Q: How does an antibody grip a site where aromatic rings, which favor burial, lie beside charged side chains, which need water or a polar partner? That is the problem posed by this segment of Rho GTPase-activating protein 12 from Heterocephalus glaber.

The target sequence is: MKMADRSRKTVPGQVYIEVEYDYEYEAKDRKVVIKQGERYILVKKTNDGWWQVKPDENAKAFYVPAQYVKELTSET

The starting antibody Fv is: VH: EVQLQQSGADLVKPGASVKLSCTASGFTFNILDMHWVKQRPEQGLEWIGRIVLIIGTTKYDPKFQGKATITTDTSSNTAYLQLSSLTSEDTAVYYCASQNFLGEFQEWYWGQGTSVTVSS VL: DIQMTQSPASLSASVGETVTITCRASGNIDDDLAWYQQKQGKSPQLLVYSASNLADGVPSRFSGSGSGTQYSLKINSLQPEDFGSYYCQHPGFYTTTFGGGTKLEIK

Backbone model:
């Protein structure tokens, strides 16, 4: 699955995360890859280990390890 | 797809402890969340707790705090449920279930269940 | 924590009938609700996720609906293999909550 456009501007009123560390995992029949500096819309803090995010409003959501991302504040 | 194999049935005495196992295959173990669920005879499903393996944290339903302990052995892809100070109320089938974080929904894949009977 | 109230607790119906099972949440759960079928002696099997999406391989006679705090599972034209127990589930941040269950029996 291709990750979000790294240059995408944020939308006011939406919460974003920024990837702090490269990470990839493979589960079932596909691979998720996130790269440092990428930004995603925060959909839900599912639990303390996994957050649900998406590349844009119209994209399918996926999960990232919470410890590899940071929530962006006020400037989002 | 993840497959879960649980340990066999157990007959135990009141006051004892039991340790149930759940071995995962077909998936990378350390990115699973593993859940345990109790079902007494002719009763509904009761969530006991879970471990989020990527960070190693556990959470339990308050009813099971002090009764249940969830541990893992990543070298054998196995999660464990230990039940202490057994009483007749602990007689039940115990399911493990795994949750991977693919797609849009957290689908649970269930083990076959382990029957525990507590009798004197 | 969110509590789930499922009704009815038991239900008798004949093959070919249509039945509805409901779950009420103690607060808004935003369609974060699944339905499971459990046949006697077997593990639960997913029927519906995210309130209204049929899991792969589930017959179209099953449907889920609802929003906010109220959700329903409908089974049209019951078949012999549909008898068993049904549970709703809300997977919350801290805890997962199951409804109390509905035992569906042949009349």
């Amino acid at each position: 699955m291709k990750m979000a456009d790294r240059s995408r501007k944020t939308v006011p009123g939406q919460v974003y995360i920024e990837v702090e560390y490269d990470y990839e995992y493979e589960a079932k029949d596909r691979k998720v890859v996130i790269k440092q500096g990428e930004r995603y819309i925060l959909v839900k803090k599912t639990n303390d280990g996994w957050w649900q995010v998406k590349p844009d409003e119209n994209a399918k959501a996926f999960y990232v390890p919470a410890q590899y991302v940071k929530e962006l504040t006020s400037e989002t | 797809e993840v497959q879960l194999q649980q340990s066999g049935a157990d007959l135990v005495k009141p006051g004892a402890s039991v340790k149930l196992s759940c071995t995962a295959s077909g998936f990378t173990f350390n990115i699973l969340d593993m859940h345990w669920v109790k079902q007494r005879p002719e009763q509904g499903l009761e969530w006991i707790g879970r471990i989020v393996l990527i960070i190693g944290t556990t959470k339990y339903d308050p009813k099971f705090q002090g009764k249940a302990t969830i541990t893992t052995d990543t070298s054998s892809n196995t999660a464990y449920l230990q039940l202490s100070s057994l009483t007749s109320e602990d007689t039940a089938v115990y399911y493990c279930a795994s949750q991977n974080f693919l797609g849009e929904f957290q689908e649970w894949y269930w083990g076959q269940g382990t029957s525990v009977t507590v009798s004197s | 924590d969110i509590q789930m109230t499922q009704s009815p607790a038991s239900l008798s119906a004949s093959v070919g009938e249509t039945v509805t099972i409901t779950c009420r949440a103690s607060g808004n759960i935003d369609d974060d609700l699944a339905w499971y079928q459990q046949k006697q002696g077997k593990s639960p099997q997913l029927l519906v996720y995210s309130a209204s999406n049929l899991a792969d391989g589930v017959p179209s006679r099953f449907s889920g609906s609802g929003s906010g705090t109220q959700y329903s599972l409908k089974i049209n034209s019951l078949q012999p293999e549909d008898f068993g127990s049904y549970y709703c589930q809300h997977p919350g941040f801290y805890t997962t909550t199951f409804g109390g269950g509905t035992k569906l029996e042949i009349k």

A: The structures and binding effects here are computed estimates that only experiments could confirm. Numbering runs sequentially along each chain, without an antibody scheme, and binder residues are marked heavy or light. Each trial makes a mutation in the template, meaning the best design so far, and is compared with it.

Q: Is light F93Y, in CDR-L3, expected to improve, impair or maintain binding?

A: It likely improves binding, and the mutant becomes the template. Tyrosine keeps phenylalanine's packing against target K45, T46 and N47 and also reaches D48, although heavy Q106 loses its packing on target Y63. The added hydroxyl plausibly suits this polar stretch.

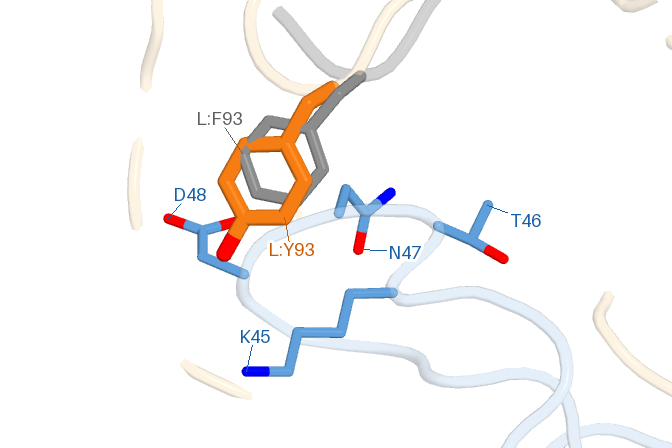
Light F93Y is shown with the old side chain in gray, the new one in orange, and target K45, T46, N47 and D48 in blue. Here and below, any dashes link polar atoms that lie close in one sampled model; the discussion ignores those that don't recur across predictions.

Q: In which direction does heavy I55T, in CDR-H2, push predicted binding?

A: Downward, so isoleucine stays. It rests against target D48 and G49, whereas threonine touches and hydrogen-bonds to D48 but leaves G49. Target D48 also gains contact with heavy T57 and loses it with light Y93. The new hydrogen bond apparently cannot repay the lost nonpolar packing.

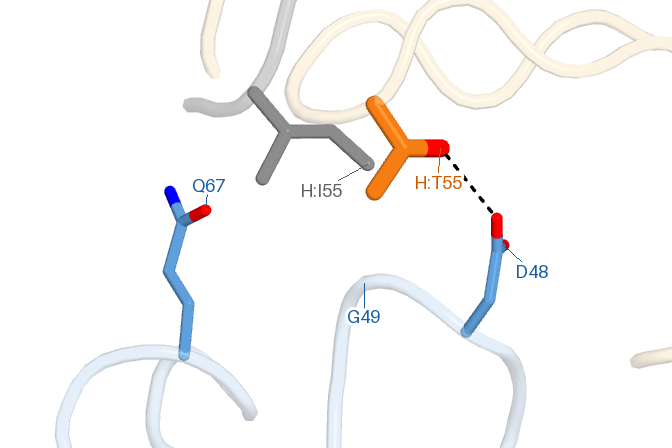
Heavy I55T is shown with target D48, G49 and Q67.

Q: Would you classify modelled binding after heavy T28W, in CDR-H1, as increased, decreased or unchanged?

A: Essentially unchanged, and the template stands. Threonine's hydrogen bond to target Y25 gives way to a ring that only grazes Y25 and E26, suggesting that neither interaction contributes much.

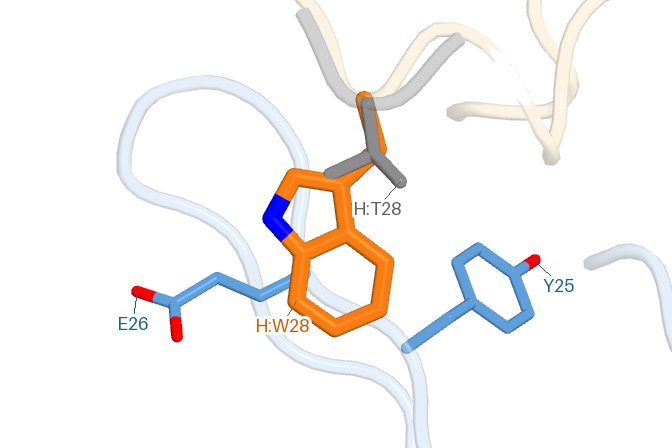
Heavy T28W appears beside target Y25 and E26.

Q: Gain, loss or no change from heavy F27I, also in CDR-H1?

A: No real change is predicted, so phenylalanine remains. Its ring lies against target A27, while isoleucine finds no lasting contact. That bit of packing seems dispensable.

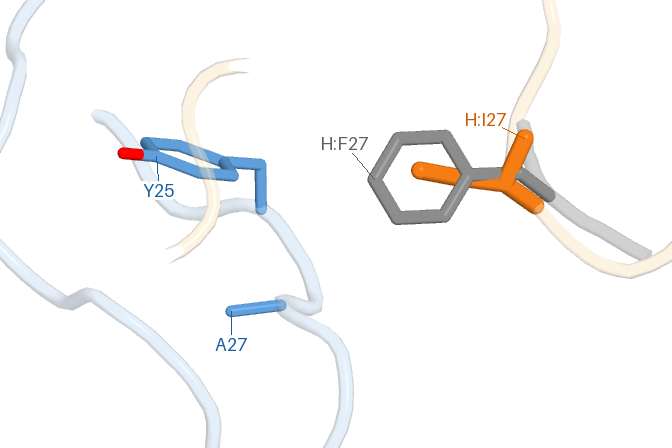
Heavy F27I is drawn with target Y25 and A27.

Q: Should heavy R50M, in CDR-H2, improve, impair or maintain binding?

A: It is expected to impair binding and is dropped. Arginine forms a salt bridge with target D48, but neutral methionine merely brushes N47, and light Y93 no longer packs against target D48. Losing the charge pair is the probable cost.

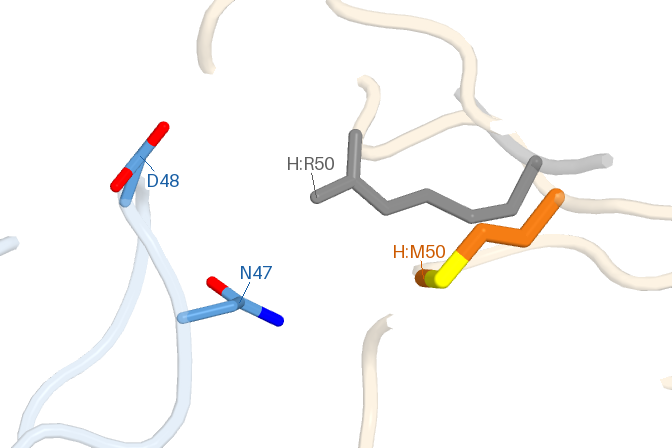
Heavy R50M is shown near target N47 and D48.

Q: Which way does heavy I54S, in CDR-H2, move binding?

A: Sharply downward in the prediction, so the template holds. Isoleucine nestles against target G49, W50 and P65. With serine, the complex cannot be modelled reliably, so its contacts are unknown. A small polar side chain presumably covers this hydrophobic patch poorly.

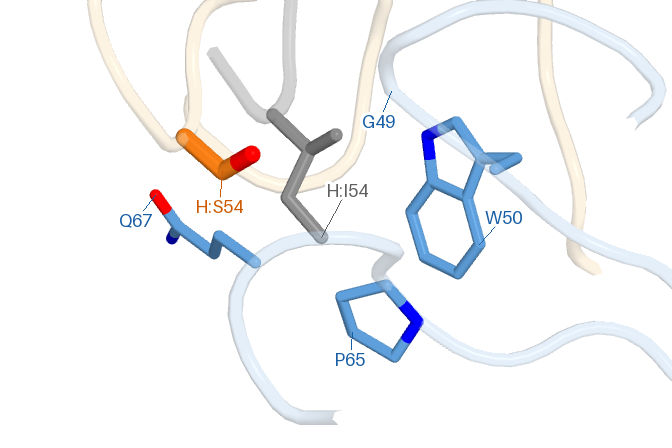
Heavy I54S appears with target G49, W50, P65 and Q67.

Q: Is computed binding increased, decreased or unchanged by heavy G103I, in CDR-H3?

A: About unchanged, and glycine stays. It skims target R30, A61, F62 and Y63, while isoleucine only skims K28, and heavy E104 loses a backbone hydrogen bond with target Q52. The extra bulk seems to find nothing substantial to rest on.

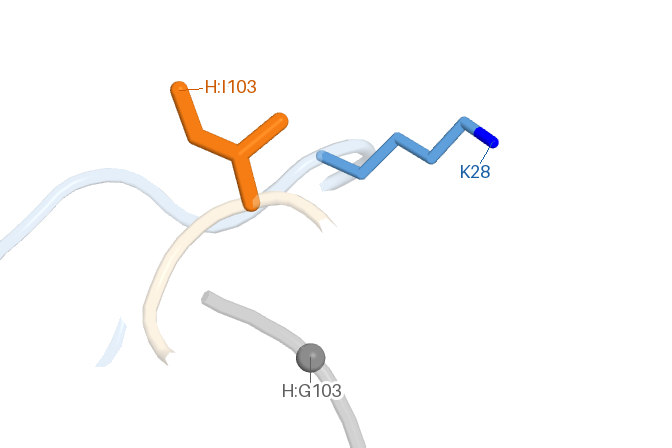
Heavy G103I is shown near target K28, with the old binder laid onto the new pose.

Q: Does light D32S, in CDR-L1, bring a gain, a loss or no change?

A: A predicted loss, so aspartate is retained. Its salt bridge with target K44 dwindles to a glancing contact with serine. Heavy F101 picks up target T46, but heavy E104 loses its backbone hydrogen bond with target Q52. The lysine appears to favor a negatively charged partner.

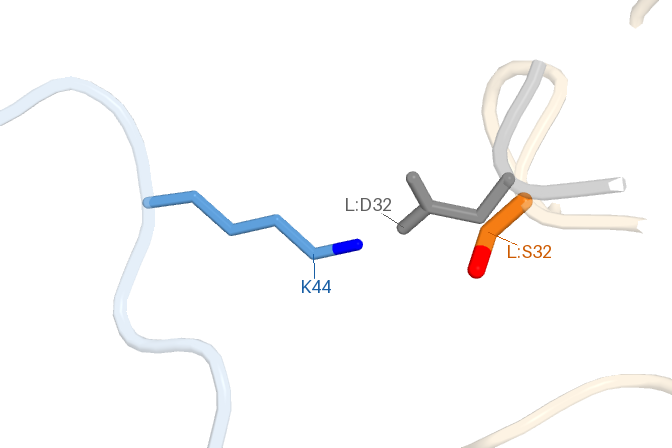
Light D32S is drawn beside target K44.

Q: What is the estimate for heavy L102S, in CDR-H3: does it improve, impair or maintain binding?

A: It likely improves binding, and it joins the template. Leucine packs against target Y25 and has a backbone hydrogen bond with R30. Serine instead sits against target A27 and K28, while heavy Q106 gains a backbone hydrogen bond with target Y63. The smaller residue may let the loop settle more favorably.

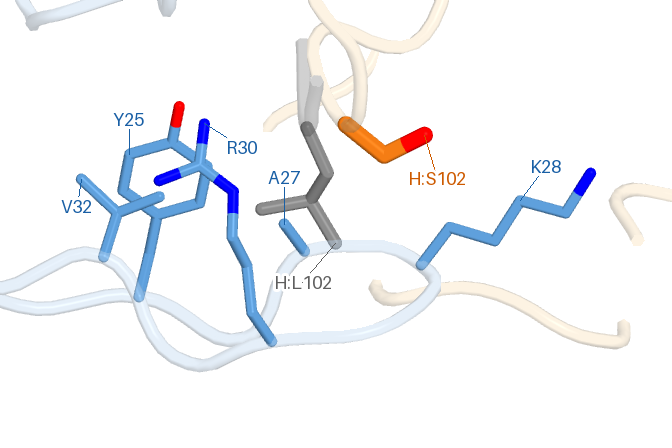
Heavy L102S is shown with target Y25, A27, K28, R30 and V32.

Q: Where does heavy N30T, in CDR-H1, push predicted binding?

A: Nowhere much; it stays put, as does the template. Neither asparagine nor threonine engages the target consistently, which probably explains the indifference.

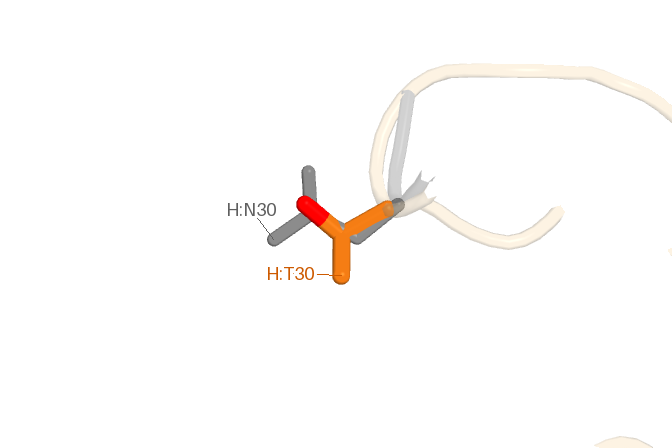
Heavy N30T is shown with no target residue close enough to draw.

Q: How would you classify binding with heavy F101I, in CDR-H3: increased, decreased or unchanged?

A: Decreased in the model, so phenylalanine stays. Both residues pack against target W50 and Y63, and isoleucine adds Y25. Heavy T57 gains a hydrogen bond to target D48, but heavy S102 leaves target A27 and heavy Q106 loses its backbone hydrogen bond with target Y63. A flat ring may fit these aromatics better and help position the loop.

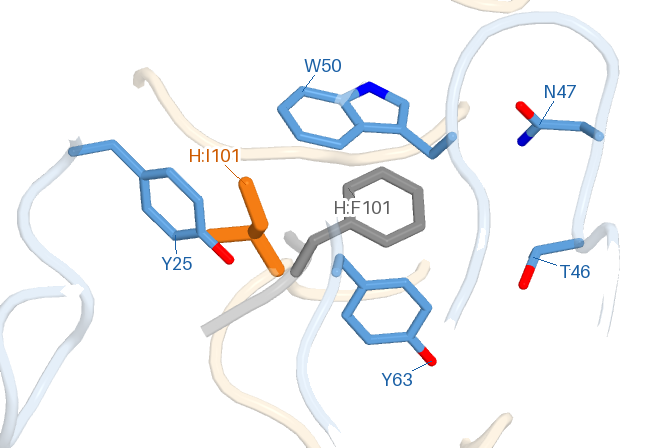
Heavy F101I appears with target Y25, T46, N47, W50 and Y63.

Q: Gain, loss or no change from heavy I54K, in CDR-H2?

A: A large predicted loss, and it is discarded. Lysine abandons target G49, W50 and P65 to lie against Y21 and Y68 and hydrogen-bond to the D22 backbone. The binder shifts, bringing heavy L32 onto target W50 and light Y94 onto target D48. Meanwhile heavy I31 leaves target Y25 and W50, and heavy D33 loses its hydrogen bond to target N47. Burying a charge on the hydrophobic patch is probably too costly.

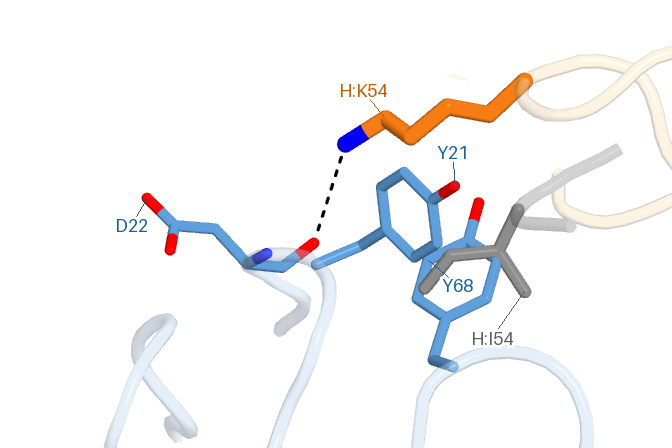
Heavy I54K is shown with target Y21, D22 and Y68, with the old binder laid onto the new pose.

Q: Is heavy V52I, in CDR-H2, predicted to improve, impair or maintain binding?

A: It likely improves binding and is carried forward in the template. Valine hardly reaches target N47 and G49, whereas isoleucine packs against N47. Heavy F101 also gains packing with target T46, and light D32 with target K44. One extra carbon may fill a small gap and tighten the surrounding fit.

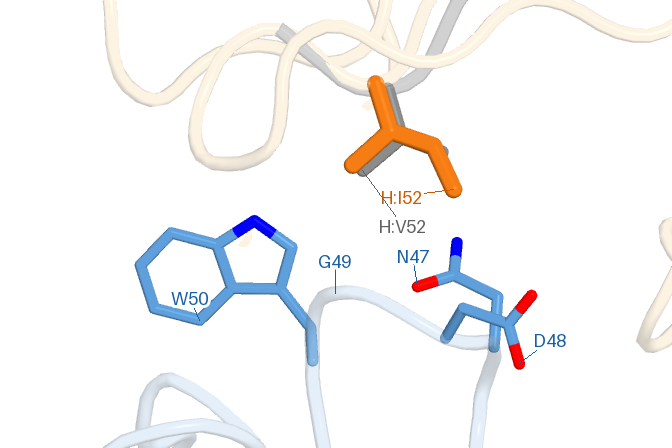
Heavy V52I is drawn with target N47, D48, G49 and W50.

Q: In which direction does heavy I54F, in the same loop, push computed binding?

A: Neither way appreciably, so isoleucine remains. Phenylalanine keeps target W50 and P65, gives up G49, and adds Y23 and Y68. It seems to be an adequate hydrophobic substitute whose wider reach brings no net benefit.

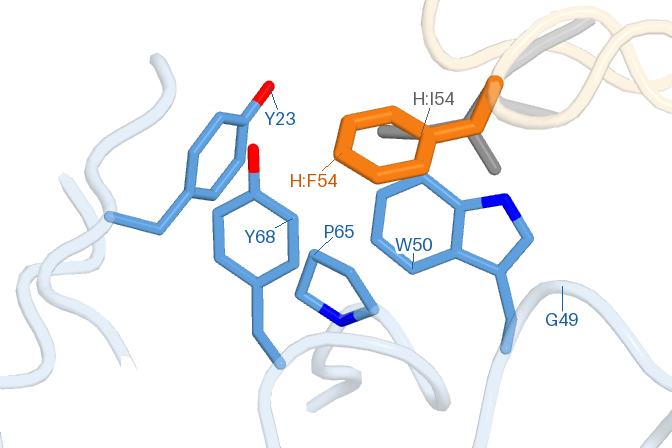
Heavy I54F is shown with target Y23, G49, W50, P65 and Y68.

Q: And with heavy I54W, is binding increased, decreased or unchanged?

A: Greatly decreased, by prediction, and the template stands. Tryptophan trades target G49 for Y23 and Y68 while keeping W50 and P65, just as phenylalanine does, so the contacts do not explain the drop. The larger ring may exceed the available space.

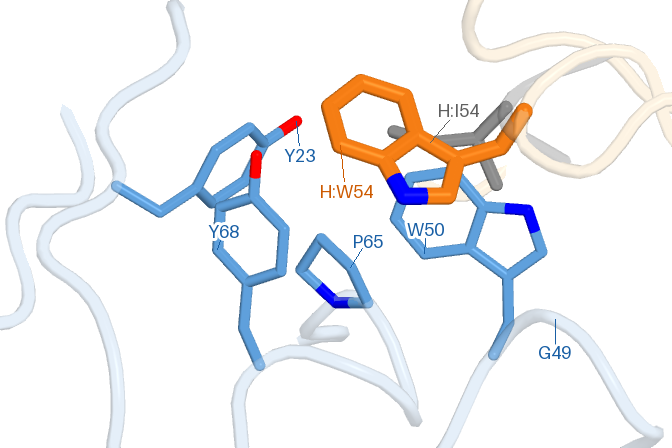
Heavy I54W is shown with target Y23, G49, W50, P65 and Y68.

Q: Is light Y94S, in CDR-L3, a gain, a loss or no change?

A: No appreciable change is computed, and tyrosine stays. It only grazes target D48, and serine makes no stable contact. Light D32 loses its packing against target K44, apparently at little cost.

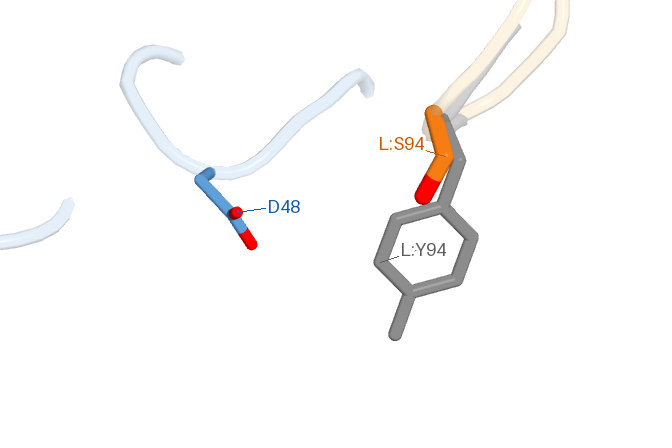
Light Y94S appears near target D48.

Q: Would light D32Y, in CDR-L1, improve, impair or maintain binding?

A: It is predicted to impair binding and is not adopted. Tyrosine still lies against target K44 but cannot form aspartate's salt bridge. Heavy I55, F101 and E104 also lose packing with target Q67, T46 and A61, respectively. Since serine fares worse too, charge probably matters more here than size.

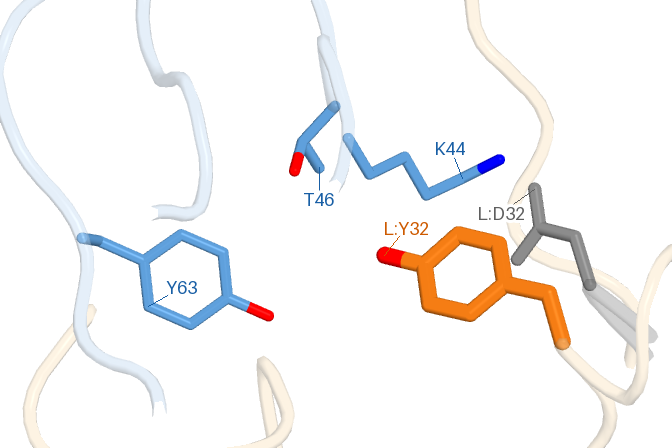
Light D32Y is drawn with target K44, T46 and Y63.

Q: Which way does heavy T57S, in CDR-H2, move modelled binding?

A: It stays roughly level, so threonine is kept. Neither residue holds a steady contact with the target in this template. Heavy I55 slips off target Q67 without an evident penalty.

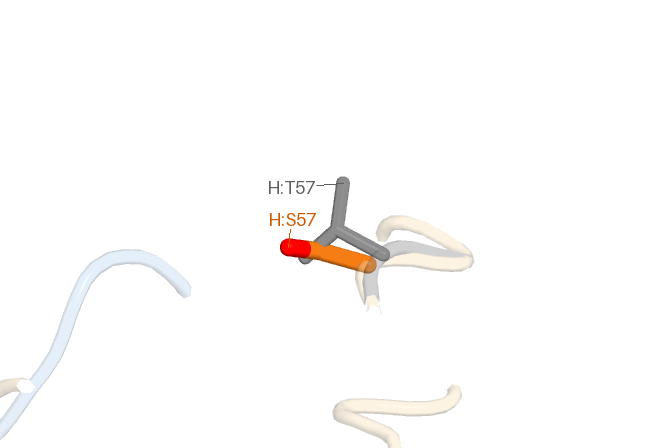
Heavy T57S is shown with no target residue near enough to draw.

Q: Which design comes out best overall?

A: The one combining light F93Y, heavy L102S and heavy V52I. It is predicted to bind far better than the starting design, and its interface is modelled with confidence.

Its sequence is: VH: EVQLQQSGADLVKPGASVKLSCTASGFTFNILDMHWVKQRPEQGLEWIGRIILIIGTTKYDPKFQGKATITTDTSSNTAYLQLSSLTSEDTAVYYCASQNFSGEFQEWYWGQGTSVTVSS VL: DIQMTQSPASLSASVGETVTITCRASGNIDDDLAWYQQKQGKSPQLLVYSASNLADGVPSRFSGSGSGTQYSLKINSLQPEDFGSYYCQHPGYYTTTFGGGTKLEIK

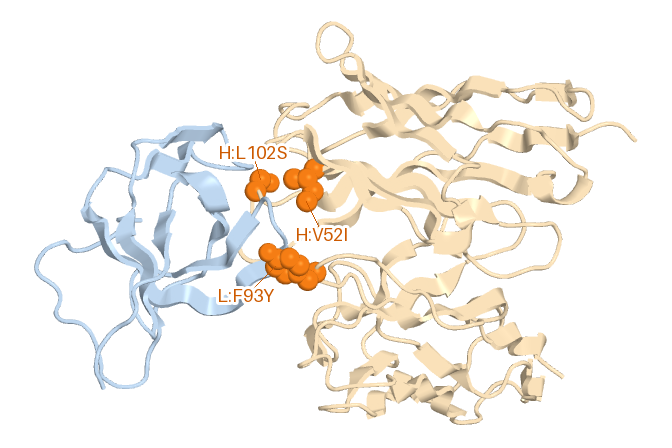
The whole final complex shows the target in pale blue, the binder in pale orange, and the side chains that differ from the start as orange spheres.

Q: What does this target want from a binder?

A: The predictions favor well-fitted hydrophobic cover around target W50, supplied by heavy I31, an aromatic ring at heavy 101, and isoleucine or phenylalanine at heavy 54. Along target K45 to D48, they favor isoleucines at heavy 52 and 55 and tyrosine at light 93. In the final model, that tyrosine hydrogen-bonds to target D48, and heavy D33 to target N47.

They prefer serine to leucine at heavy 102, in a loop where heavy F101, E104 and Q106 make backbone hydrogen bonds and heavy E107 forms a salt bridge with target K28. They also favor keeping light D32 opposite target K44 and retaining heavy R50, although its earlier salt bridge with target D48 is not among the final model's main contacts.

Mutations at heavy 27, 28, 30, 57 and 103 and light 94 make little predicted difference. The changes to avoid are neutralizing light D32 or heavy R50, putting threonine at heavy 55 or isoleucine at heavy 101, and above all placing a small polar, charged or very bulky side chain at heavy 54.